The target is the phage head-tail adapter protein from Bacillota.

Target sequence: MINDLLNQDCFIIKTVRDSYGDYIQGDPIHTDCRTSEKFENVKNKAGEEVVSSLRFWLPKDVDINEKNLTDTLIRYHDKDYSIISMQNRIDLMGETLFKVVYV

Starting nanobody, numbered sequentially along the chain: AVQLQASGGGFVQPGGSLRLSCAASGFTIPIEIMGWFRQAPGKEREFVSYILIPFGAIYYEDSVKGRFTISRDNSKNTVYLQMNSLRAEDTATYYCAAQTFDELSFTHRLYWGQGTQVTVSS

Predicted structure:
Amino acid sequence: MINDLLNQDCFIIKTVRDSYGDYIQGDPIHTDCRTSEKFENVKNKAGEEVVSSLRFWLPKDVDINEKNLTDTLIRYHDKDYSIISMQNRIDLMGETLFKVVYV
Amino acid sequence: AVQLQASGGGFVQPGGSLRLSCAASGFTIPIEIMGWFRQAPGKEREFVSYILIPFGAIYYEDSVKGRFTISRDNSKNTVYLQMNSLRAEDTATYYCAAQTFDELSFTHRLYWGQGTQVTVSS
Repeated sequence: MINDLLNQDCFIIKTVRDSYGDYIQGDPIHTDCRTSEKFENVKNKAGEEVVSSLRFWLPKDVDINEKNLTDTLIRYHDKDYSIISMQNRIDLMGETLFKVVYV
Repeated sequence: AVQLQASGGGFVQPGGSLRLSCAASGFTIPIEIMGWFRQAPGKEREFVSYILIPFGAIYYEDSVKGRFTISRDNSKNTVYLQMNSLRAEDTATYYCAAQTFDELSFTHRLYWGQGTQVTVSS
């Protein structure tokens, strides 16, 4: 199974509004992942080239998409990372296999 | 000069075996997936098998599972399809496919080889 290849652990954290209207972190949600340290130029949401530090391979069903990148953090080894970019990786029939996130 | 060169087709009796190969050359962007499709006369092209290269995951269409085996050599440039217990319904042109992913442009590209004919008949 593809998910068996994701042999590490990380957490997805959503920013939520509290009762005062301030942005706070929501509860962490565990997901399987696989990561590598990559110092690569990638493009952020504004089209600017930035240097990423990690690349995360994630299950296709995690709640990360082009519309919520700024509202989502990844926690890995007790450190929180902001998401620079995300893309879907697809199979030969066009179906998504993984989500890949650069932080 | 990207090429996918498929070979190994032929005529075989039911219950026989064939081994197809597909050699990839000229790729400057890493191949992420390689695999096989087939098309019988009058039918749509159908999925047979693929291998996901970064992780080695293998997938088969249900009708070939247990009879066909996809594999890849150590060079990472050639995949094989070992076809055992062949049946008349396996008769088709078999096409190799490869898909690249360019991390700089975030684009997928799908490449097809020319087909190789497999005919299973008594």

Every structure and binding outcome described here is computed rather than measured.

## Variant 1: position 33

As far as predicted binding goes, I33→W in CDR1 is highly detrimental. The isoleucine rests against target D91 and L92, whereas with tryptophan the nanobody cannot be placed reliably on the target. The double ring is probably too large for this spot. The starting design remains the reference.

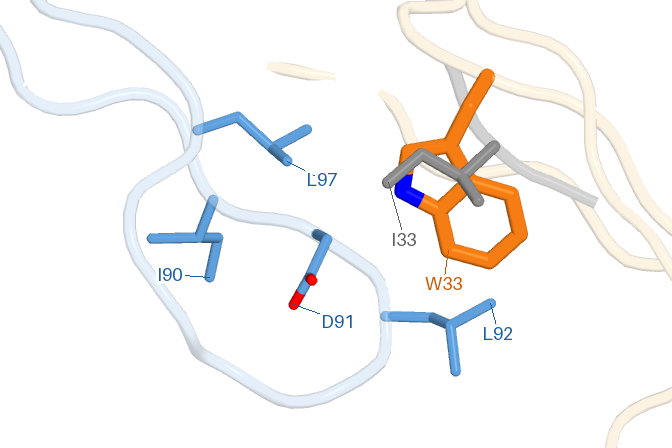
I33→W beside target I90, D91, L92 and L97, with the old side chain gray, the new one orange and target residues blue. In every panel, a dashed line is a polar contact in that particular model; a bond that most other predictions lack is treated as absent in the text.

## Variant 2: position 54

Applied to the reference, P54→E in CDR2 favors predicted binding. Proline has no lasting partner, while glutamate forms a salt bridge with target R55. The new charge pair plausibly outweighs the lost contact between binder L52 and target F98. E54 is carried forward.

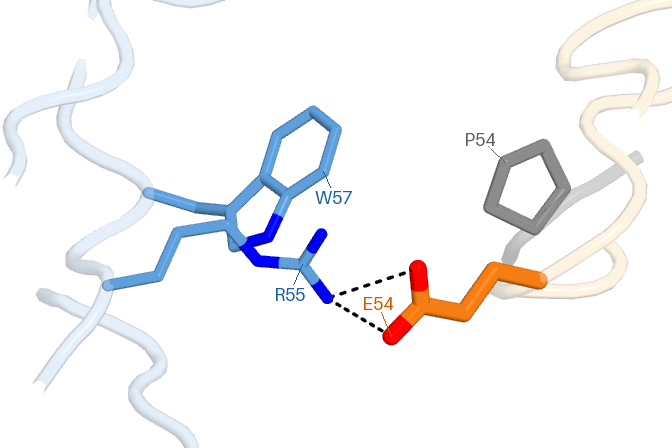
P54→E with target R55 and W57.

## Variant 3: positions 55 and 59

Modelled binding under F55→D/Y59→I is severely impaired. In the reference CDR2, F55 lies against target L5, R34, W57 and F98, and Y59 meets target I2. The variant has no dependable binding arrangement. A carboxylate in the largely hydrophobic surroundings of F55 is a likely cause, although the two swaps are not separated here. Neither is kept.

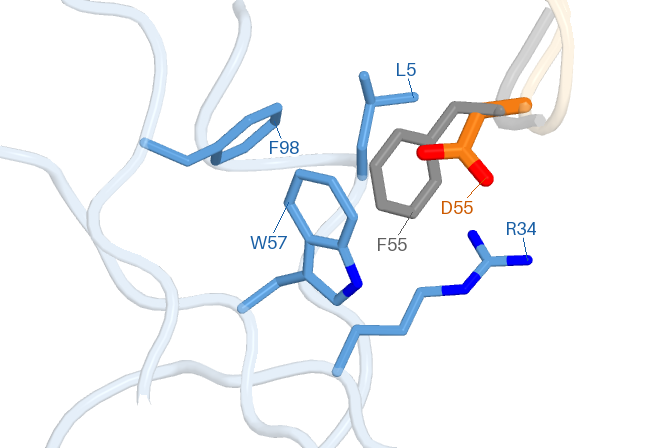
F55→D, overlaid on the reference's position, with target L5, R34, W57 and F98.

## Variant 4: positions 99 and 103

Introduce Q99→L/E103→V in CDR3 and what you get is an improvement in predicted binding. Q99 hydrogen-bonds to the backbone of target I90 and touches L92, while leucine simply sits against I90. E103 has salt bridges to target R55 and R89 and a hydrogen bond to Y102, but also lies near the negative E40. Valine trades these for nonpolar contact with target V42 and Y102.

Elsewhere, binder E54 gains a hydrogen bond to target S36, binder A97 reaches target L92, and binder Y50 loses its hydrogen bond to target D91. Better packing and relief of charge repulsion may together repay the lost polar bonds. Both swaps enter the reference, with neither credited alone.

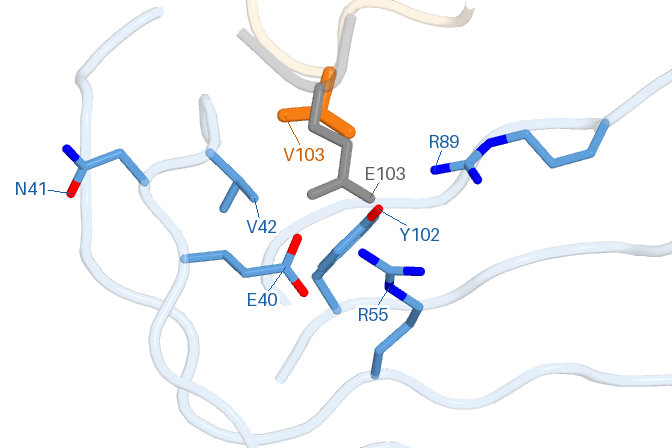
E103→V with target E40, N41, V42, R55, R89 and Y102.

## Variant 5: position 106

For binding the target, F106→D in CDR3 is predicted to be beneficial. Phenylalanine leans on target K43 and Q87, whereas aspartate only grazes Q87. A negative charge may suit the neighborhood of the lysine, but no salt bridge appears, so the contacts do not explain the gain. D106 is kept.

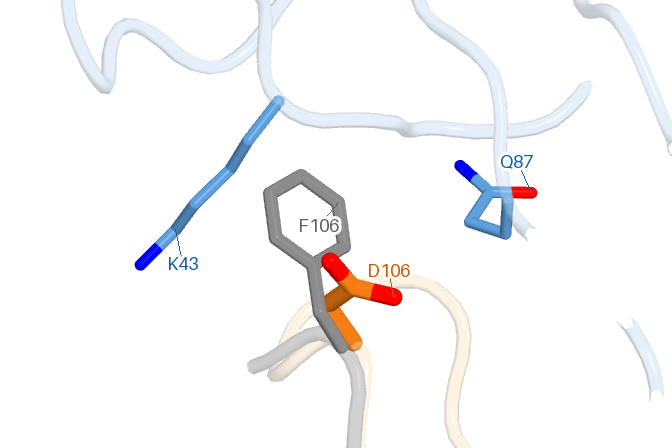
F106→D with target K43 and Q87.

## Variant 6: position 55

Applied to the reference, F55→L is roughly binding-neutral in the prediction. Leucine keeps target R34 and W57 and exchanges L5 for F98. Binder L52 and E54 pick up target L97 and W57 respectively, while binder A97 loses target L92. A smaller hydrophobic side chain seems adequate in this setting, but F55 stays.

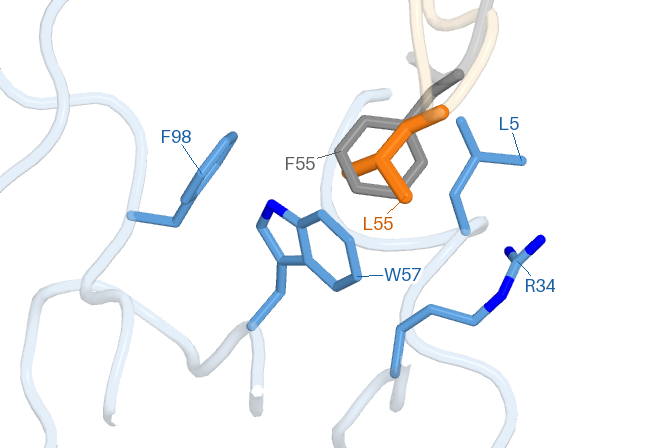
F55→L with target L5, R34, W57 and F98.

## Variant 7: positions 54 and 98

Predicted binding under E54→Y/A98→V is improved. Position 54 gives up its salt bridge with target R55 and lays a ring against R34 and W57, whose flat side chains are natural partners for an aromatic group. Binder F55 also reaches target L6, and binder L52 regains target L97.

In CDR3, position 98 only brushes target L92 as either alanine or valine. The visible changes therefore center on CDR2, though that does not establish which swap is responsible. The pair becomes part of the reference.

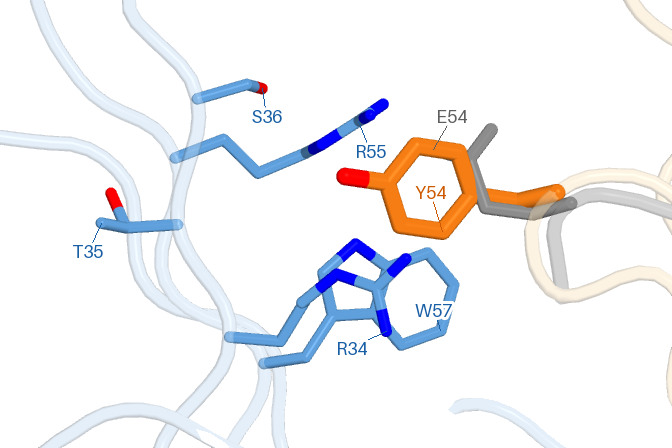
E54→Y with target R34, T35, S36, R55 and W57.

## Variant 8: positions 54 and 99

Introduce Y54→Q/L99→A and the result is a steep decline in computed binding. Glutamine keeps target W57 but loses R34, and binder F55 slips off target L6. Alanine lacks leucine's reach to target I90 and only skims L92. Thinner packing in two regions at once could account for the size of the drop. The reference is unchanged.

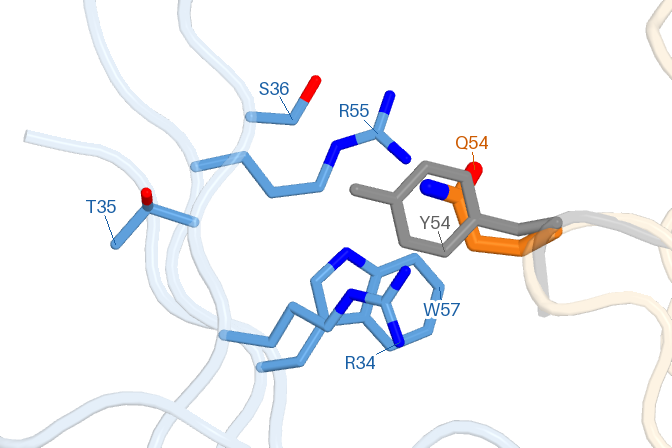
Y54→Q with target R34, T35, S36, R55 and W57.

## Variant 9: position 35

As far as modelled binding goes, G35→L in CDR1 is strongly detrimental. Glycine is only just in contact with target L92, and with leucine no credible complex emerges. The absence of a side chain probably leaves room for L92 or for the binder residues around it. G35 is retained.

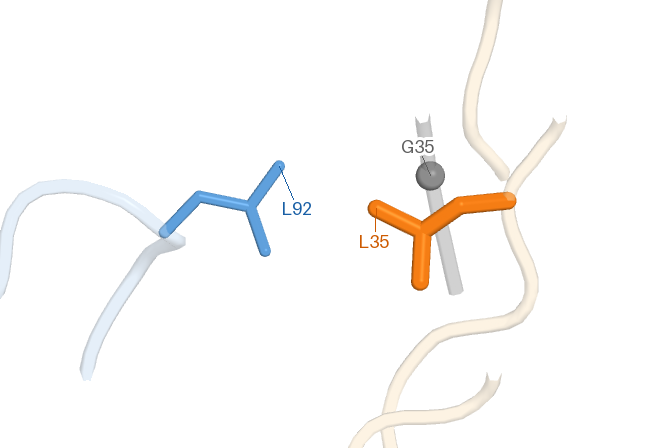
G35→L with target L92.

## Variant 10: position 58

On the reference, I58→T in CDR2 is predicted to be about neutral. Neither side chain engages the target consistently, which fits the indifference to a smaller, more polar residue. Binder L52 loses target L97 at no evident cost. The swap is not adopted.

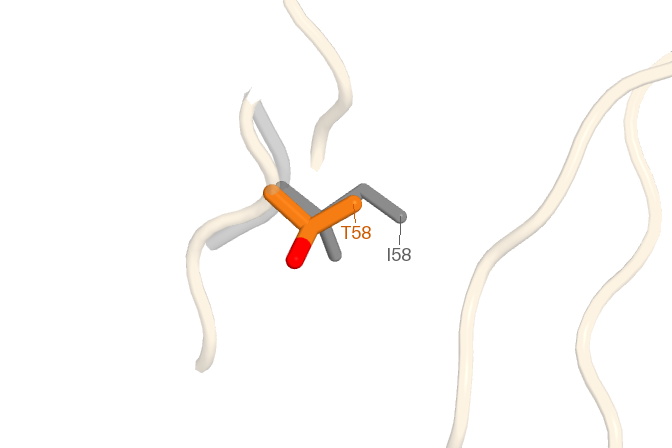
I58→T, with no target residue near enough to be drawn.

## Variant 11: positions 57 and 110

Binding under A57→V/L110→N is expected to be impaired. Position 57 in CDR2 touches target L5 either way, and position 110 in CDR3 stays at the fringe of target L92.

The differences lie elsewhere. Binder F55 loses target L6 and binder V103 loses target V42, while new contacts include binder L104 against target K43 and a hydrogen bond from the V103 backbone to target Q87. This mixed picture gives no clear cause, and both swaps are dropped.

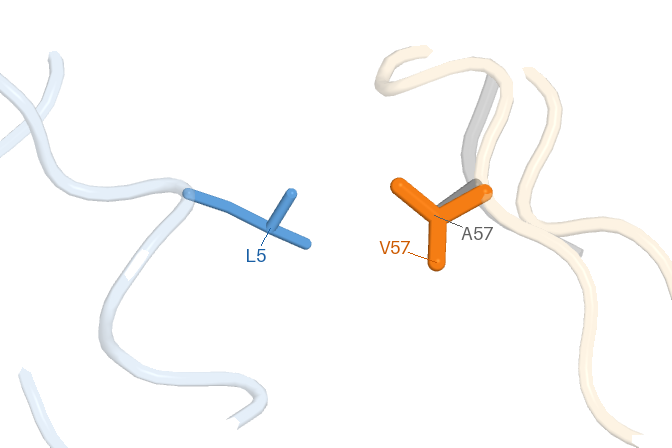
A57→V with target L5.

## Variant 12: position 54

Introduce Y54→F and there is no real shift in predicted binding. Phenylalanine holds target R34 and W57 as tyrosine does, and also touches S36. This suggests that tyrosine works through its ring and that the hydroxyl is dispensable. The reference keeps Y54.

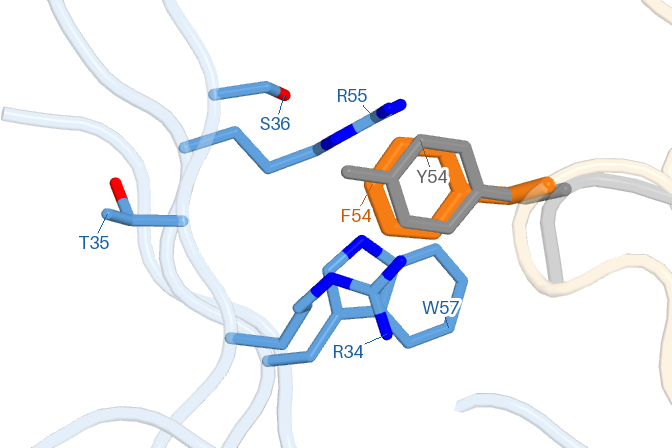
Y54→F with target R34, T35, S36, R55 and W57.

## Variant 13: position 55

In terms of predicted binding, F55→S is very detrimental. The ring spans target L5, L6, R34, W57 and F98, and with serine the nanobody's placement becomes uncertain. A small polar group presumably cannot cover this patch. The single swap also supports the suspicion that losing F55 matters in variant 3. The reference stands.

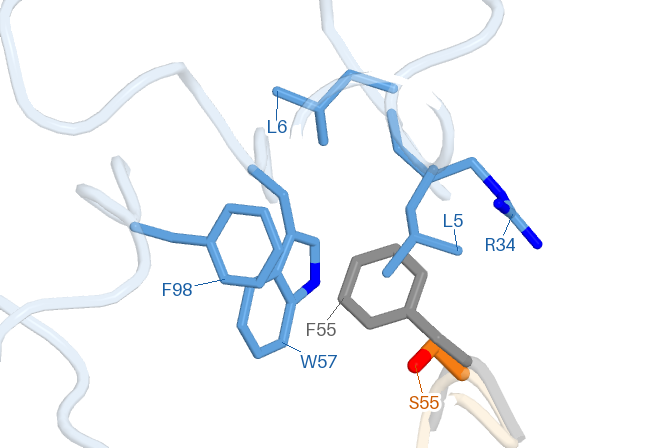
F55→S, overlaid on the reference's position, with target L5, L6, R34, W57 and F98.

## Variant 14: position 55

Applied to the current reference, F55→L disfavors modelled binding. Leucine retains target R34, W57 and F98 but misses L5 and L6. Binder A57 and Y59 also lose target L5 and I2 respectively, although binder L52 picks up I2.

The same swap is neutral in variant 6, before Y54 and V98 are present. Phenylalanine now reaches more of the target's N-terminal segment, so there may be more to lose by shrinking it. F55 remains.

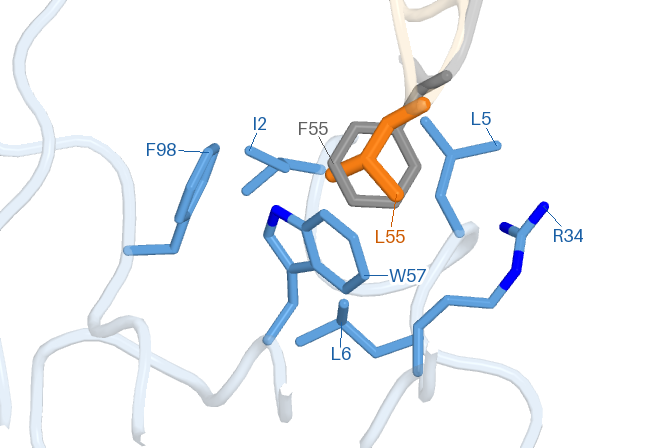
F55→L with target I2, L5, L6, R34, W57 and F98.

## Variant 15: positions 54 and 58

Computed binding under Y54→E/I58→T is essentially preserved. Glutamate leaves target R34 but stays against W57, forms a salt bridge with R55 and hydrogen-bonds to S36. Position 58 still has no stable partner, and binder F55 loses target L6.

Polar bonds apparently can substitute for ring packing here, which cautions against crediting tyrosine alone for variant 7. The reference does not change.

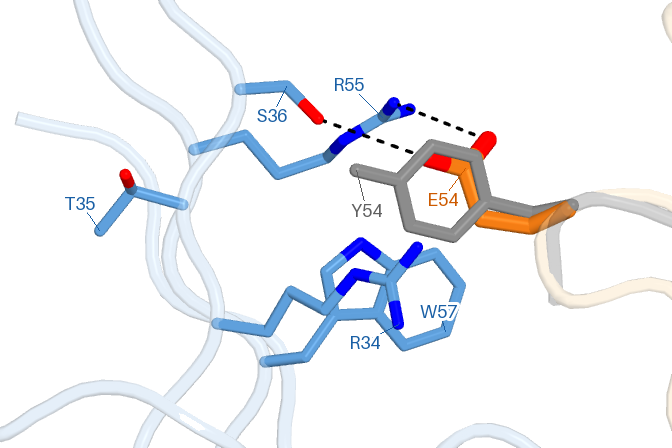
Y54→E with target R34, T35, S36, R55 and W57.

## Variant 16: positions 54 and 107

Introduce Y54→Q/T107→K and what you get is a decline in predicted binding. Glutamine touches target W57 and hydrogen-bonds to R55 but gives up R34, and binder F55 again loses target L6. Position 107 in CDR3 makes no persistent contact before or after.

Glutamine may fall short because it offers neither a ring nor a negative charge, though an effect of the added lysine cannot be excluded. Neither swap is carried forward.

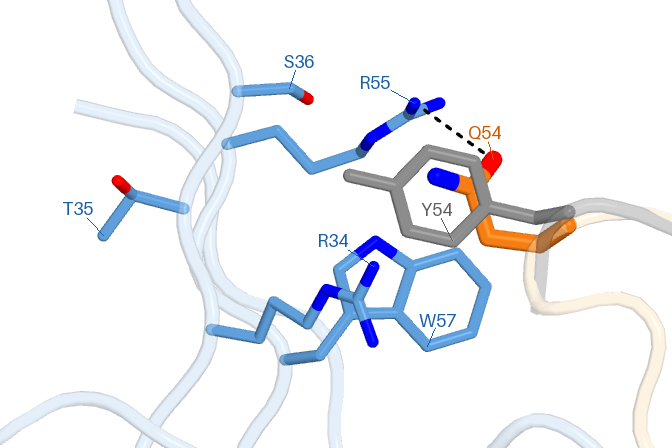
Y54→Q with target R34, T35, S36, R55 and W57.

## Variant 17: positions 50 and 54

As far as binding the target goes, Y50→V/Y54→V is predicted to be detrimental. Y50 lies against target D91 and L92, whereas valine scarcely reaches L92. At position 54, valine keeps only target W57.

Binder F47, L52 and F55 also lose target M93, L97 and L6 respectively, while binder V103 and D106 gain contact with target Q87. The short side chains probably leave CDR2 underpacked, with the share of each unknown. Both tyrosines stay.

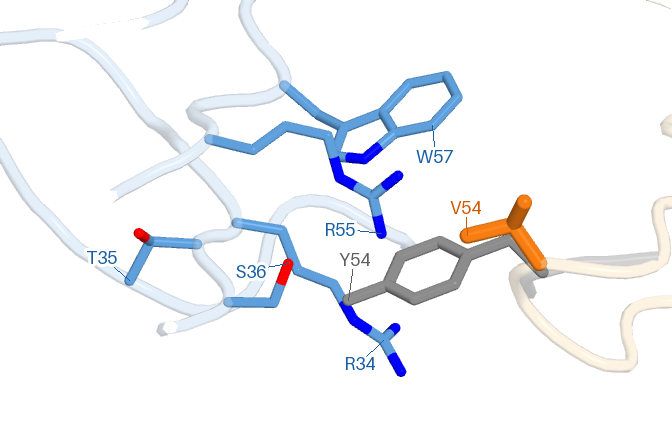
Y54→V with target R34, T35, S36, R55 and W57.

## Variant 18: positions 58 and 98

Applied to the reference, I58→T/V98→A is close to neutral for predicted binding. Position 58 remains without a regular partner, and position 98 is marginal to target L92 in both forms. Binder L52, F55 and A97 lose target L97, L6 and L92 respectively, with no clear penalty.

Together with variant 15, this shows that either swap of variant 7 can be undone alongside I58→T at little predicted cost, so that gain cannot be assigned to one of them. The reference is retained.

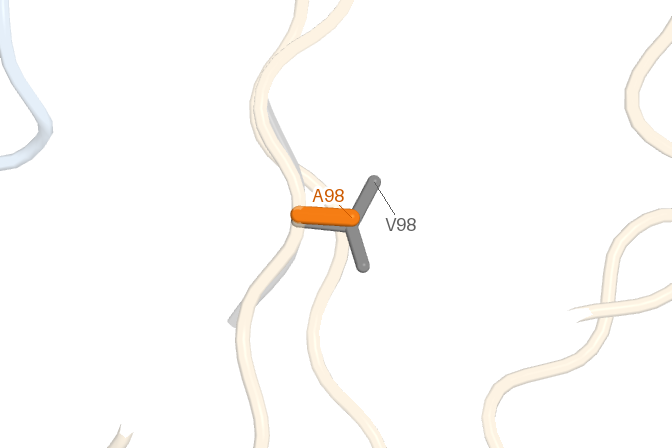
V98→A, with no target residue near enough to be drawn.

## What the predictions favor

The best design overall is variant 7, whose predicted binding is far better than the start's and whose interface is modelled with confidence. Relative to the start, it carries P54→Y/A98→V/Q99→L/E103→V/F106→D.

Final sequence: AVQLQASGGGFVQPGGSLRLSCAASGFTIPIEIMGWFRQAPGKEREFVSYILIYFGAIYYEDSVKGRFTISRDNSKNTVYLQMNSLRAEDTATYYCAVLTFDVLSDTHRLYWGQGTQVTVSS

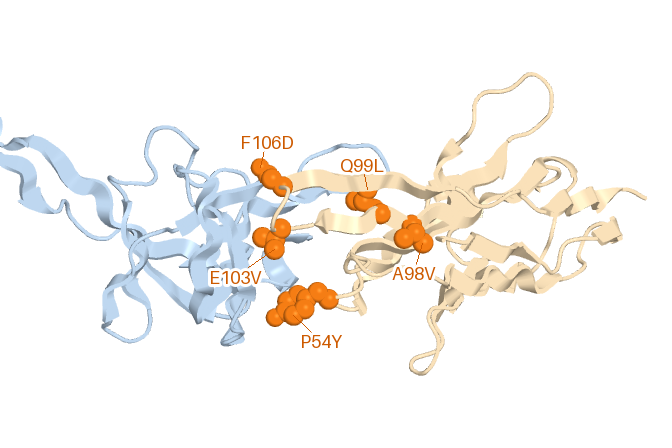
The whole final complex, with the target pale blue, the binder pale orange and the side chains that differ from the start as orange spheres.

The predictions favor a binder that covers two largely hydrophobic areas. The first is formed by target L5, L6, R34, W57 and F98, and phenylalanine at binder position 55 is its most dependable partner among those tried. Leucine suffices in only one of two backgrounds. Position 54 does well with either tyrosine or phenylalanine against target R34 and W57, or glutamate paired with target R55. Variants with glutamine or valine there fare worse, though always in company with a second swap.

The second area runs from target I90 to M93. Binder I33, F37, Y50 and A97 gather around target L92, binder F47 meets target M93, and binder L99 and H108 cover target I90. Size appears to matter in both directions: enlarging I33 or G35 is heavily penalized, and variants that shrink Y50 or L99 also lose ground.

Around these areas, the favored design keeps a salt bridge from binder E32 to target R89 and rests binder F101 on target Q87 and R89. It has a nonpolar valine at 103 facing target V42 and Y102, binder L104 alongside on target N41, V42 and E49, and aspartate in preference to phenylalanine at 106. Position 58 tolerates threonine. The clearest things to avoid, by these predictions, are a small polar residue at binder position 55 and added bulk at 33 or 35.